# Reshaping a nanobody against a Eubacteriales phosphoesterase

The target, a phosphoesterase from Eubacteriales (possibly one domain of it): MKLYYDFHIHSALSPCGDDDMTPNNIVNMSILKGLDAIAVTDHNNAANCEACVELGRRNGIIVVPGMEVQTKEEVHVLCLFKTIEKVKSFEAELYKHFEWIPNSEELLGRQLIFDENDELKGEEKRLLIHSVDLSIYALVELAHSHEGLAIPAHIERKAFSLIANLGFLPPDLKVDALELSKMTAHEKFTAKNPMYRNYRFISNSDAHYLHDISERENWLEVDEKNIESIFKTLGRSSKGGLK

The starting binder, a nanobody of 126 residues: EVQLLESGGGLVQAGDSLRLSCAASGRTSKIYPNGWFRQAPGKEREFVAAIRVVLGKTYYADSVKGRFTISRDNAKNTVYLQMNSLKPEDTAIYYCAAQGLPSMEDETDPEDYDYWGQGTQVTVSS

Structure prediction before any mutation:
């Protein structure tokens, strides 16, 4: 069956995210867009995932905990987990490799944390939009050791991408899938880049505003509409991201 | 409404230095001048230099590396281009540009800049 998704949404926790990207607004907009599953993947932090997961449970939409990690090589990687406990254990280990630099709220914006009622719980004072001190190899291993998925984000973009910073996907890097920007057709990309034709591709919004959350157009073929089937479909290949 | 305002252009001799500056007019905190482009008569606009607002990583066109330096004053929300050892080939209109923060896609691609100044003329005579 088709599961319609958007696995790359930034909340108000990301300083680049609009302040209206609250847990309730994100979940309600995703329901209005007819999505079956979403992931809120803020830069290097999962603090708004708990509110989004609870709202998803209440409103009948799947919310996958996760984050968008920036590696030492400046590559963005979506890291997705089945439970809040798993993403929090991953975050705790990740943060051993994440330098404390204060956020500049006047320059960059606030990094807001909400509960499930969109009431402010706090602010993240550590700047989130910089690299962790882990290579992409170490990050993929870390995500897998916490039973997560590692999906290099917008791999064809000119910045913060696998291709821009590494030149190509190393064949021994065990990724689970590859993300292309929503404006890049998968067939067109693989025609120009045949070395990637056997990898699974997904497309997401990279939304920073509510109206940018994906329309009902990207889907996975799953056995059931649940988080277990999402992970089975994306993580099914032993070859790291192969179909 | 936000405008980017360049200053510091002019007529100079080859080998001279100039310093361009660009500030955003108005009080919007989400528009940060961070790039310089130039356009010579009859040519397309080309990348000169860019700086990330977050942590200050810099990028230069090969033709200006070692001669030009980009910097920012975050308190004044102003970007600067220090141009040393100027050549007649540097003659152009210089444009200040800004991307939306903090998610910059490609600092060297003019299509990834949302805001542009009116330009300032730099003329280098031999």
């Amino acid at each position: 069956m088709k599961l319609y998704y958007d696995f790359h949404i930034h909340s108000a926790l990301s300083p680049c995210g609009d302040d209206d990207m609250t847990p309730n607004n994100i979940v309600n907009m995703s329901i209005l867009k007819g999505l079956d599953a979403i992931a809120v993947t803020d830069h290097n932090n999962a603090a708004n995932c708990e509110a989004c997961v609870e709202l998803g449970r209440r409103n009948g939409i799947i919310v996958v905990p996760g984050m968008e990690v920036q590696t030492k090589e400046e590559v963005h990687v979506l890291c997705l987990f089945k439970t809040i406990e798993k993403v929090k254990s991953f975050e705790a280990e990740l943060y051993k490799h994440f330098e404390w630099i204060p956020n500049s709220e006047e320059l960059l914006g606030r990094q807001l944390i909400f509960d499930e009622n969109d009431e402010l719980k706090g602010e993240e004072k550590r700047l989130l939009i910089h690299s962790v001190d882990l290579s992409i190899y170490a990050l993929v291993e870390l995500a897998h050791s916490h039973e997560g998925l590692a999906i290099p984000a917008h791999i064809e973009r000119k910045a913060f991408s696998l291709i821009a910073n590494l030149g190509f996907l190393p064949p021994d890097l065990k990724v689970d899938a590859l993300e292309l920007s929503k404006m890049t057709a998968h067939e067109k990309f693989t025609a120009k880049n045949p070395m990637y034709r056997n990898y699974r591709f997904i497309s997401n919004s990279d939304a920073h505003y509510l109206h940018d959350i994906s329309e009902r157009e990207n889907w996975l073929e799953v056995d059931e509409k649940n988080i277990e089937s999402i992970f089975k479909t994306l993580g099914r290949s032993s070859k790291g991201g192969l179909k | 409404e936000v405008q980017l305002l360049e200053s510091g252009g002019g007529l100079v001799q080859a080998g001279d230095s100039l310093r361009l500056s660009c500030a955003a007019s108005g009080r919007t905190s989400k528009i940060y001048p961070n790039g310089w482009f130039r356009q010579a008569p009859g040519k397309e606009r080309e990348f000169v230099a860019a700086i990330r607002v977050v942590l200050g990583k810099t990028y230069y066109a090969d033709s200006v590396k070692g001669r030009f330096t980009i910097s920012r004053d975050n308190a004044k929300n102003t970007v600067y281009l220090q141009m040393n050892s100027l050549k007649p080939e540097d003659t152009a209109i210089y444009y200040c540009a800004a991307q939306g923060l903090p998610s910059m896609e490609d600092e060297t691609d003019p299509e990834d800049y949302d805001y542009w100044g009116q330009g300032t003329q730099v003329t280098v005579s031999s």

Residues are numbered sequentially along each chain, not by an antibody scheme. All structures and outcomes here are computed predictions, and none has been checked by experiment.

The site combines hydrophobic and charged patches. Binder Y32 (CDR1), V53 (CDR2) and N74 (framework) gather around L107 in a target helix, while binder V54 rests against target L108 and I129. In CDR2, R52 and K57 form salt bridges with E74 on a target strand. CDR3 reaches the target's loops, with P102 against I129, and D106 and D109 at K158.

## R52S

R52S probably leaves the binder holding the target far less tightly. In the starting design, this CDR2 arginine pairs with target E74 and lies against target F160. Serine is short and uncharged, so it is unlikely to do either job. The variant cannot be placed reliably on the target, and the substitution is dropped.

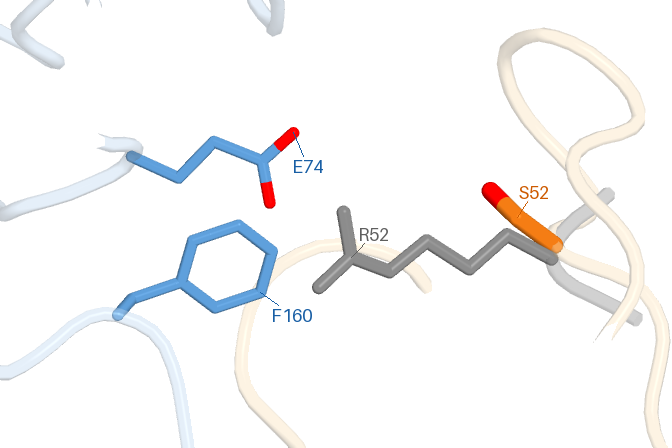
R52S near target E74 and F160, with the old side chain gray, the new one orange and target residues blue. Only one of the repeated predictions is pictured each time, with dashes for its possible hydrogen bonds; a bond that most other predictions lack is treated as absent in the text.

## R52F

For binding to the target, R52F is predicted to be severely detrimental. Phenylalanine offers bulk and a ring that might suit target F160, but no charge for E74, and again no trustworthy pose emerges. Since a small polar residue and a large aromatic one fare alike, arginine's charge and reach are probably what matter. R52 stays.

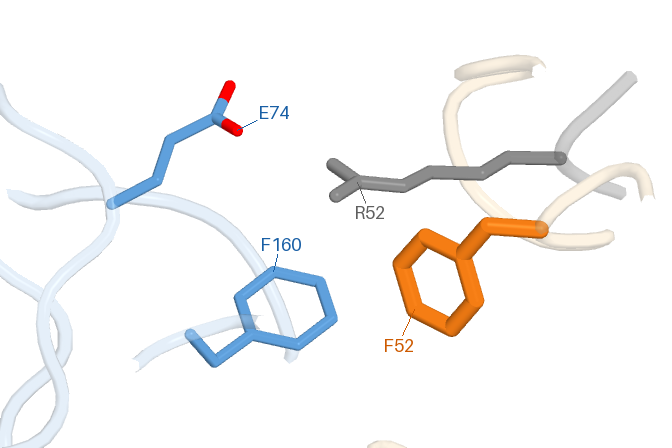
R52F, shown with target E74 and F160.

## P102M

With P102M, predicted binding improves. The CDR3 proline contacts only target I129, whereas the longer, flexible methionine also reaches C16 and F160. Its neighbours gain too: binder L101 settles against target L108 and I129, and binder M104 against target H154. Fuller hydrophobic contact, perhaps helped by freeing the backbone from proline's ring, is a likely explanation. This becomes the best design so far.

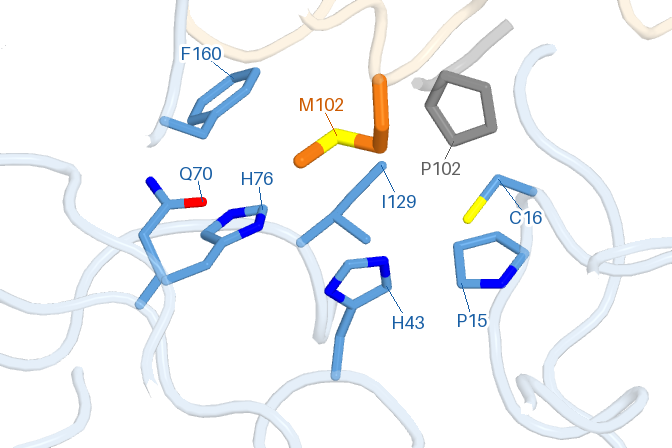
P102M among target P15, C16, H43, Q70, H76, I129 and F160.

## L55D

For the L55D variant, we'd expect weaker binding than for the best design so far. The CDR2 leucine lies against target I101 and H130. Aspartate gives up those contacts and brings a negative charge close to target E74. Both changes plausibly cost something in this setting, and the variant is set aside.

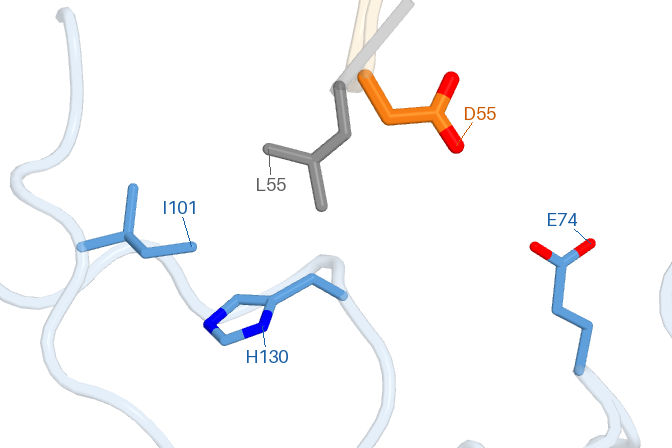
L55D, shown with target E74, I101 and H130.

## L55D+S103N

The L55D+S103N variant shows much poorer predicted binding than the best design so far, which carries only P102M. Before the change, binder L55 contacts target I101 and H130, and S103 in CDR3 just grazes target A159 and F160. Afterwards, the pose is too uncertain to read. The drop exceeds that of L55D alone, suggesting that asparagine adds to the cost. Neither substitution is kept.

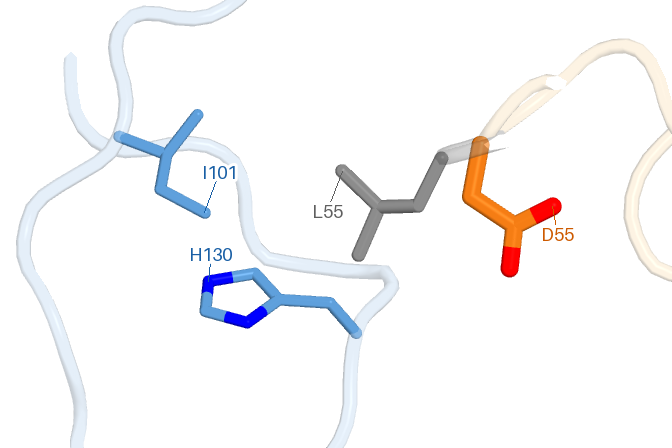
The L55D substitution of this pair, beside target I101 and H130.

## S103N+E107V

S103N+E107V probably loosens the binder's grip. N103 loses serine's light touch on target A159 and F160, while binder position 107, also in CDR3, makes no lasting contact as either glutamate or valine. Elsewhere, binder R52 loses its salt bridge with target E74, and binder M104 leaves target H154 and R157. A shift in the loop may spread across the interface, though this variant cannot show which substitution is responsible. The pair is dropped.

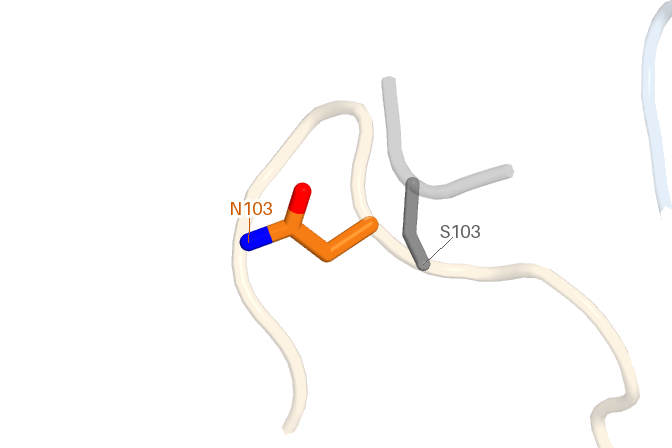
The S103N substitution, with no target residue close enough to draw.

## Y32F+P33A

For binding to the target, Y32F+P33A is predicted to be beneficial. In CDR1, Y32 rests against target L107 and hydrogen-bonds to its backbone. F32, lacking the hydroxyl, meets target F160 instead. Position 33 has no stable contact before or after, although replacing proline may let the loop relax.

The interface rearranges. Binder K30 gains a backbone-to-backbone hydrogen bond with target L107, binder K57 pairs with target E74, and binder L101 reaches target P15. Meanwhile, binder M102 leaves target I129 and F160, and M104 leaves H154. The gain belongs to the two substitutions together, and both join P102M in the best design so far.

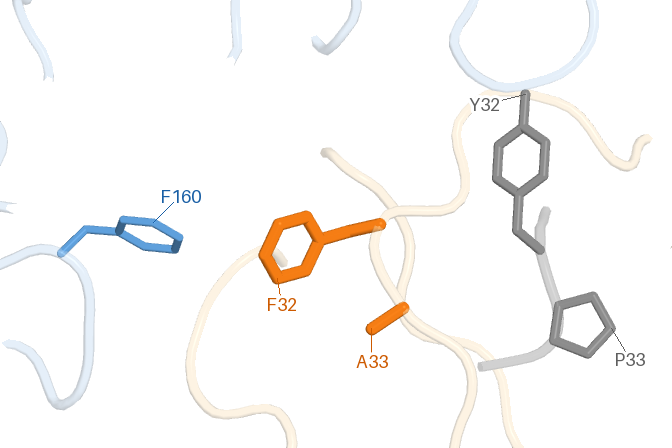
Y32F+P33A near target F160, with the old binder laid onto the new pose.

## K30Y+I31V

With K30Y+I31V, predicted binding suffers badly. In CDR1, K30 hydrogen-bonds to the backbone of target P15 and G17. Tyrosine keeps the main-chain bond to target L107 and lies against L108 and G109, but loses the bonds to P15 and G17. Binder residue 31 only brushes L107 and L108, whether isoleucine or valine. The lost hydrogen bonds are the likelier cause, since lysine's amino group is well suited to backbone carbonyls. Neither substitution goes forward.

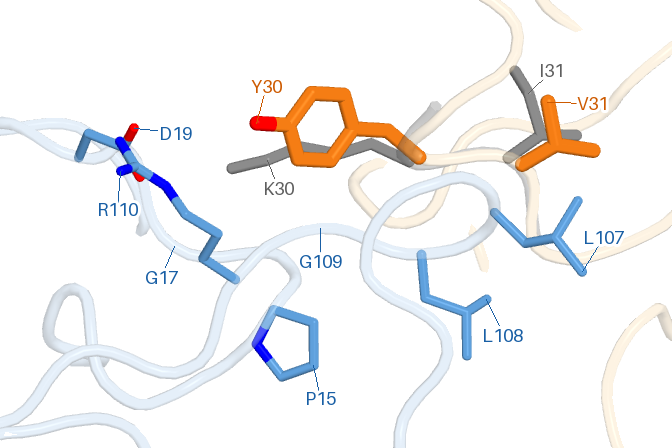
K30Y+I31V, shown with target P15, G17, D19, L107, L108, G109 and R110.

## F32W+D112L

For the F32W+D112L variant, we'd expect binding to fall below that of the best design so far. Tryptophan keeps the contact with target F160 and adds I129, and binder I31 gains a backbone hydrogen bond with target L107. However, binder L101 loses I129.

In CDR3, leucine removes D112's salt bridge with target K158 and finds no lasting partner. The bridges from binder E105 to target R157 and from binder D109 to K158 also disappear. Losing this charged network probably outweighs the added contacts, though either substitution could contribute. Both are dropped.

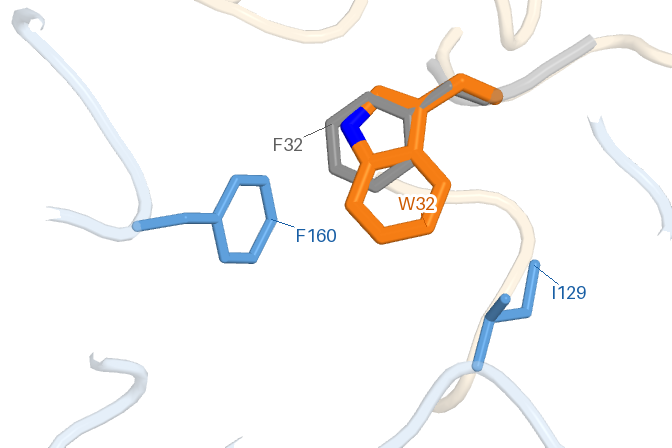
The F32W substitution, beside target I129 and F160.

## E107V

The E107V variant shows better predicted binding. Neither residue at this CDR3 position stays in touch with the target, so the contacts do not explain the gain. The result does cast suspicion on S103N in the earlier S103N+E107V variant, although CDR1 has changed since then. E107V joins the best design so far.

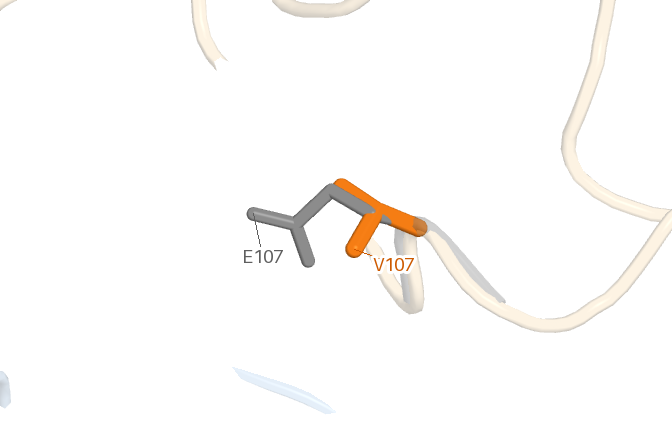
E107V, with no target residue near enough to be shown.

## I31V+D106E

I31V+D106E probably leaves the binder holding the target about as tightly. V31 skims target L107 and L108 just as isoleucine does. In CDR3, D106 rests against target K158, while the longer glutamate keeps the charge but only grazes K158 and A159. Both substitutions are conservative, and their joint tolerance further points to K30Y as the trouble in K30Y+I31V. The best design so far is unchanged.

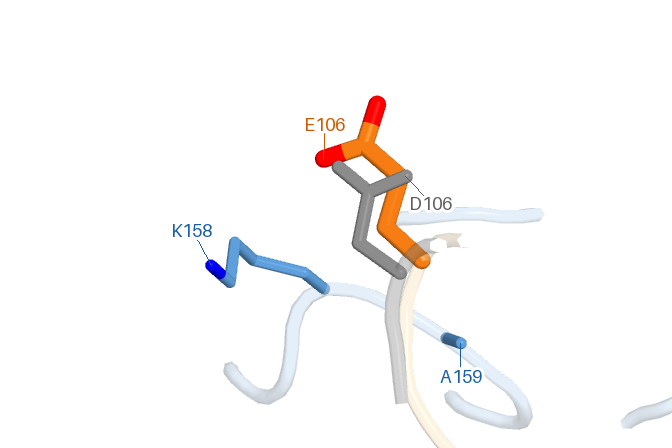
The D106E substitution, beside target K158 and A159.

## L101A+E105K

For binding to the target, L101A+E105K is predicted to be strongly detrimental. Binder L101 nestles among target P15, C16, L108 and I129, whereas alanine makes only glancing contact with C16, H208 and Y209. Binder E105 forms a salt bridge with target R157 and hydrogen-bonds to the backbone of K158. Lysine, with the same charge as that patch, merely brushes A159.

Binder F32 moves from target F160 to C16, L108 and I129, as if filling the space leucine leaves. Binder R52 loses target E74, and M102 loses Y209. Both a hydrophobic anchor and a charge pair are gone, so the cost cannot be assigned to one. The variant is dropped.

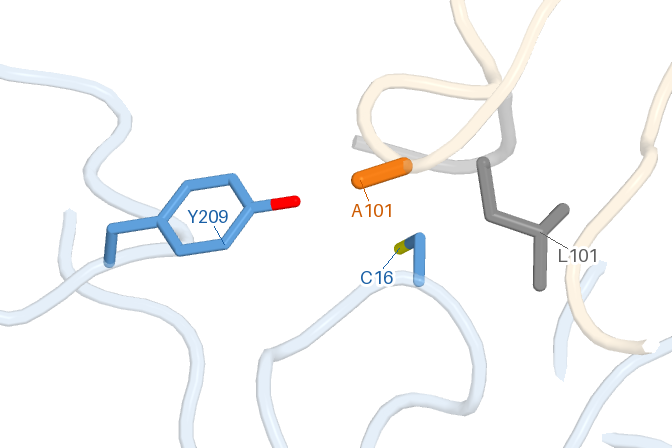
The L101A substitution near target C16 and Y209, with the old binder laid onto the new pose.

## E105Y+D109Y

With E105Y+D109Y, predicted binding suffers. The two CDR3 tyrosines lie against target R157 and K158 respectively, but both salt bridges are lost, along with the hydrogen bond from binder E105 to the K158 backbone. Aromatic rings can sit well against basic side chains, yet here they seem a poor exchange for opposite charges. The acidic residues stay.

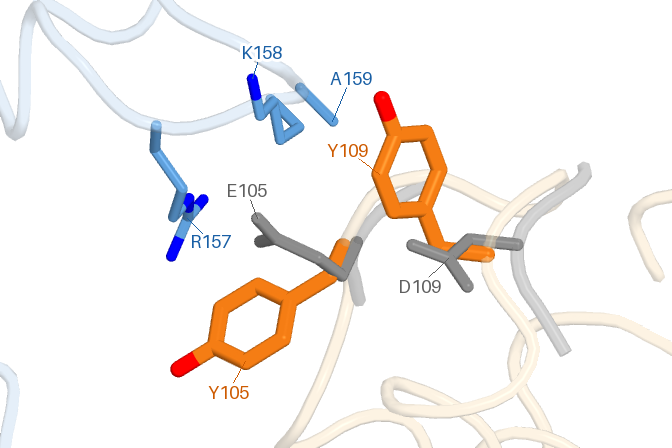
E105Y+D109Y, shown with target R157, K158 and A159.

## L55D+M102D

For the L55D+M102D variant, we'd expect stronger binding than for the best design so far. By now, binder M102 lies against target H208 and Y209, more polar company than it first had. Aspartate keeps both contacts and adds a hydrogen bond to Y209. Binder D55 gives up leucine's contact with target I101 and again sits near the like charge of E74, while binder V54 gains target L127.

Because L55D alone was unfavorable earlier, M102D is a plausible source of the gain. However, the background differs and M102D is never tried alone. Both substitutions are kept.

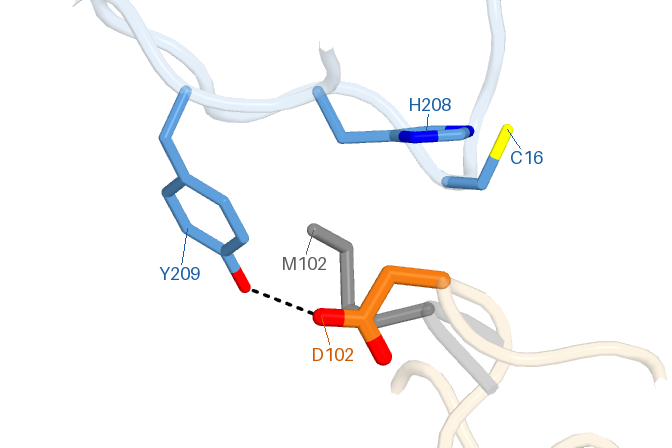
The M102D substitution, shown with target C16, H208 and Y209.

## The final design

The best design overall: EVQLLESGGGLVQAGDSLRLSCAASGRTSKIFANGWFRQAPGKEREFVAAIRVVDGKTYYADSVKGRFTISRDNAKNTVYLQMNSLKPEDTAIYYCAAQGLDSMEDVTDPEDYDYWGQGTQVTVSS

It carries Y32F+P33A+L55D+P102D+E107V relative to the start. It is predicted to bind far better, and its interface is modelled with confidence.

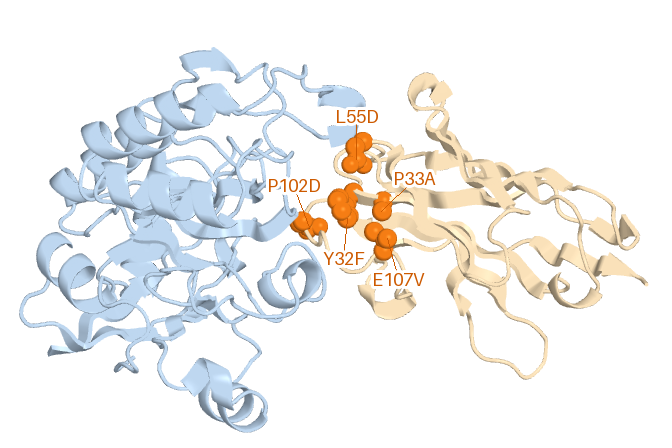
The whole final complex, with the target pale blue, the binder pale orange and side chains that differ from the start as orange spheres.

## What this target wants from a binder

The predictions favor matched charges around a hydrophobic center. Binder R52 supplies a long, positive side chain for target E74, while acidic E105, D109 and D112 answer target R157 and K158. Binder K30 provides hydrogen bonds to the backbone of target P15 and G17.

At the center, the favored designs keep a leucine at binder position 101 against target P15, C16, L108 and I129. Binder F32 and M104 cover target F160, V53 meets L107, and V54 meets L127 and I129. Position 102 seems to depend on the pose: methionine suits the hydrophobic patch, while aspartate can hydrogen-bond once it faces target Y209.

The predictions argue against replacing R52 with an uncharged residue. They also disfavor variants that remove the acids facing R157 and K158, shrink L101, or introduce K30Y or S103N, although these changes were seen only in pairs. D55 remains a doubtful choice beside target E74, even though the best design carries it.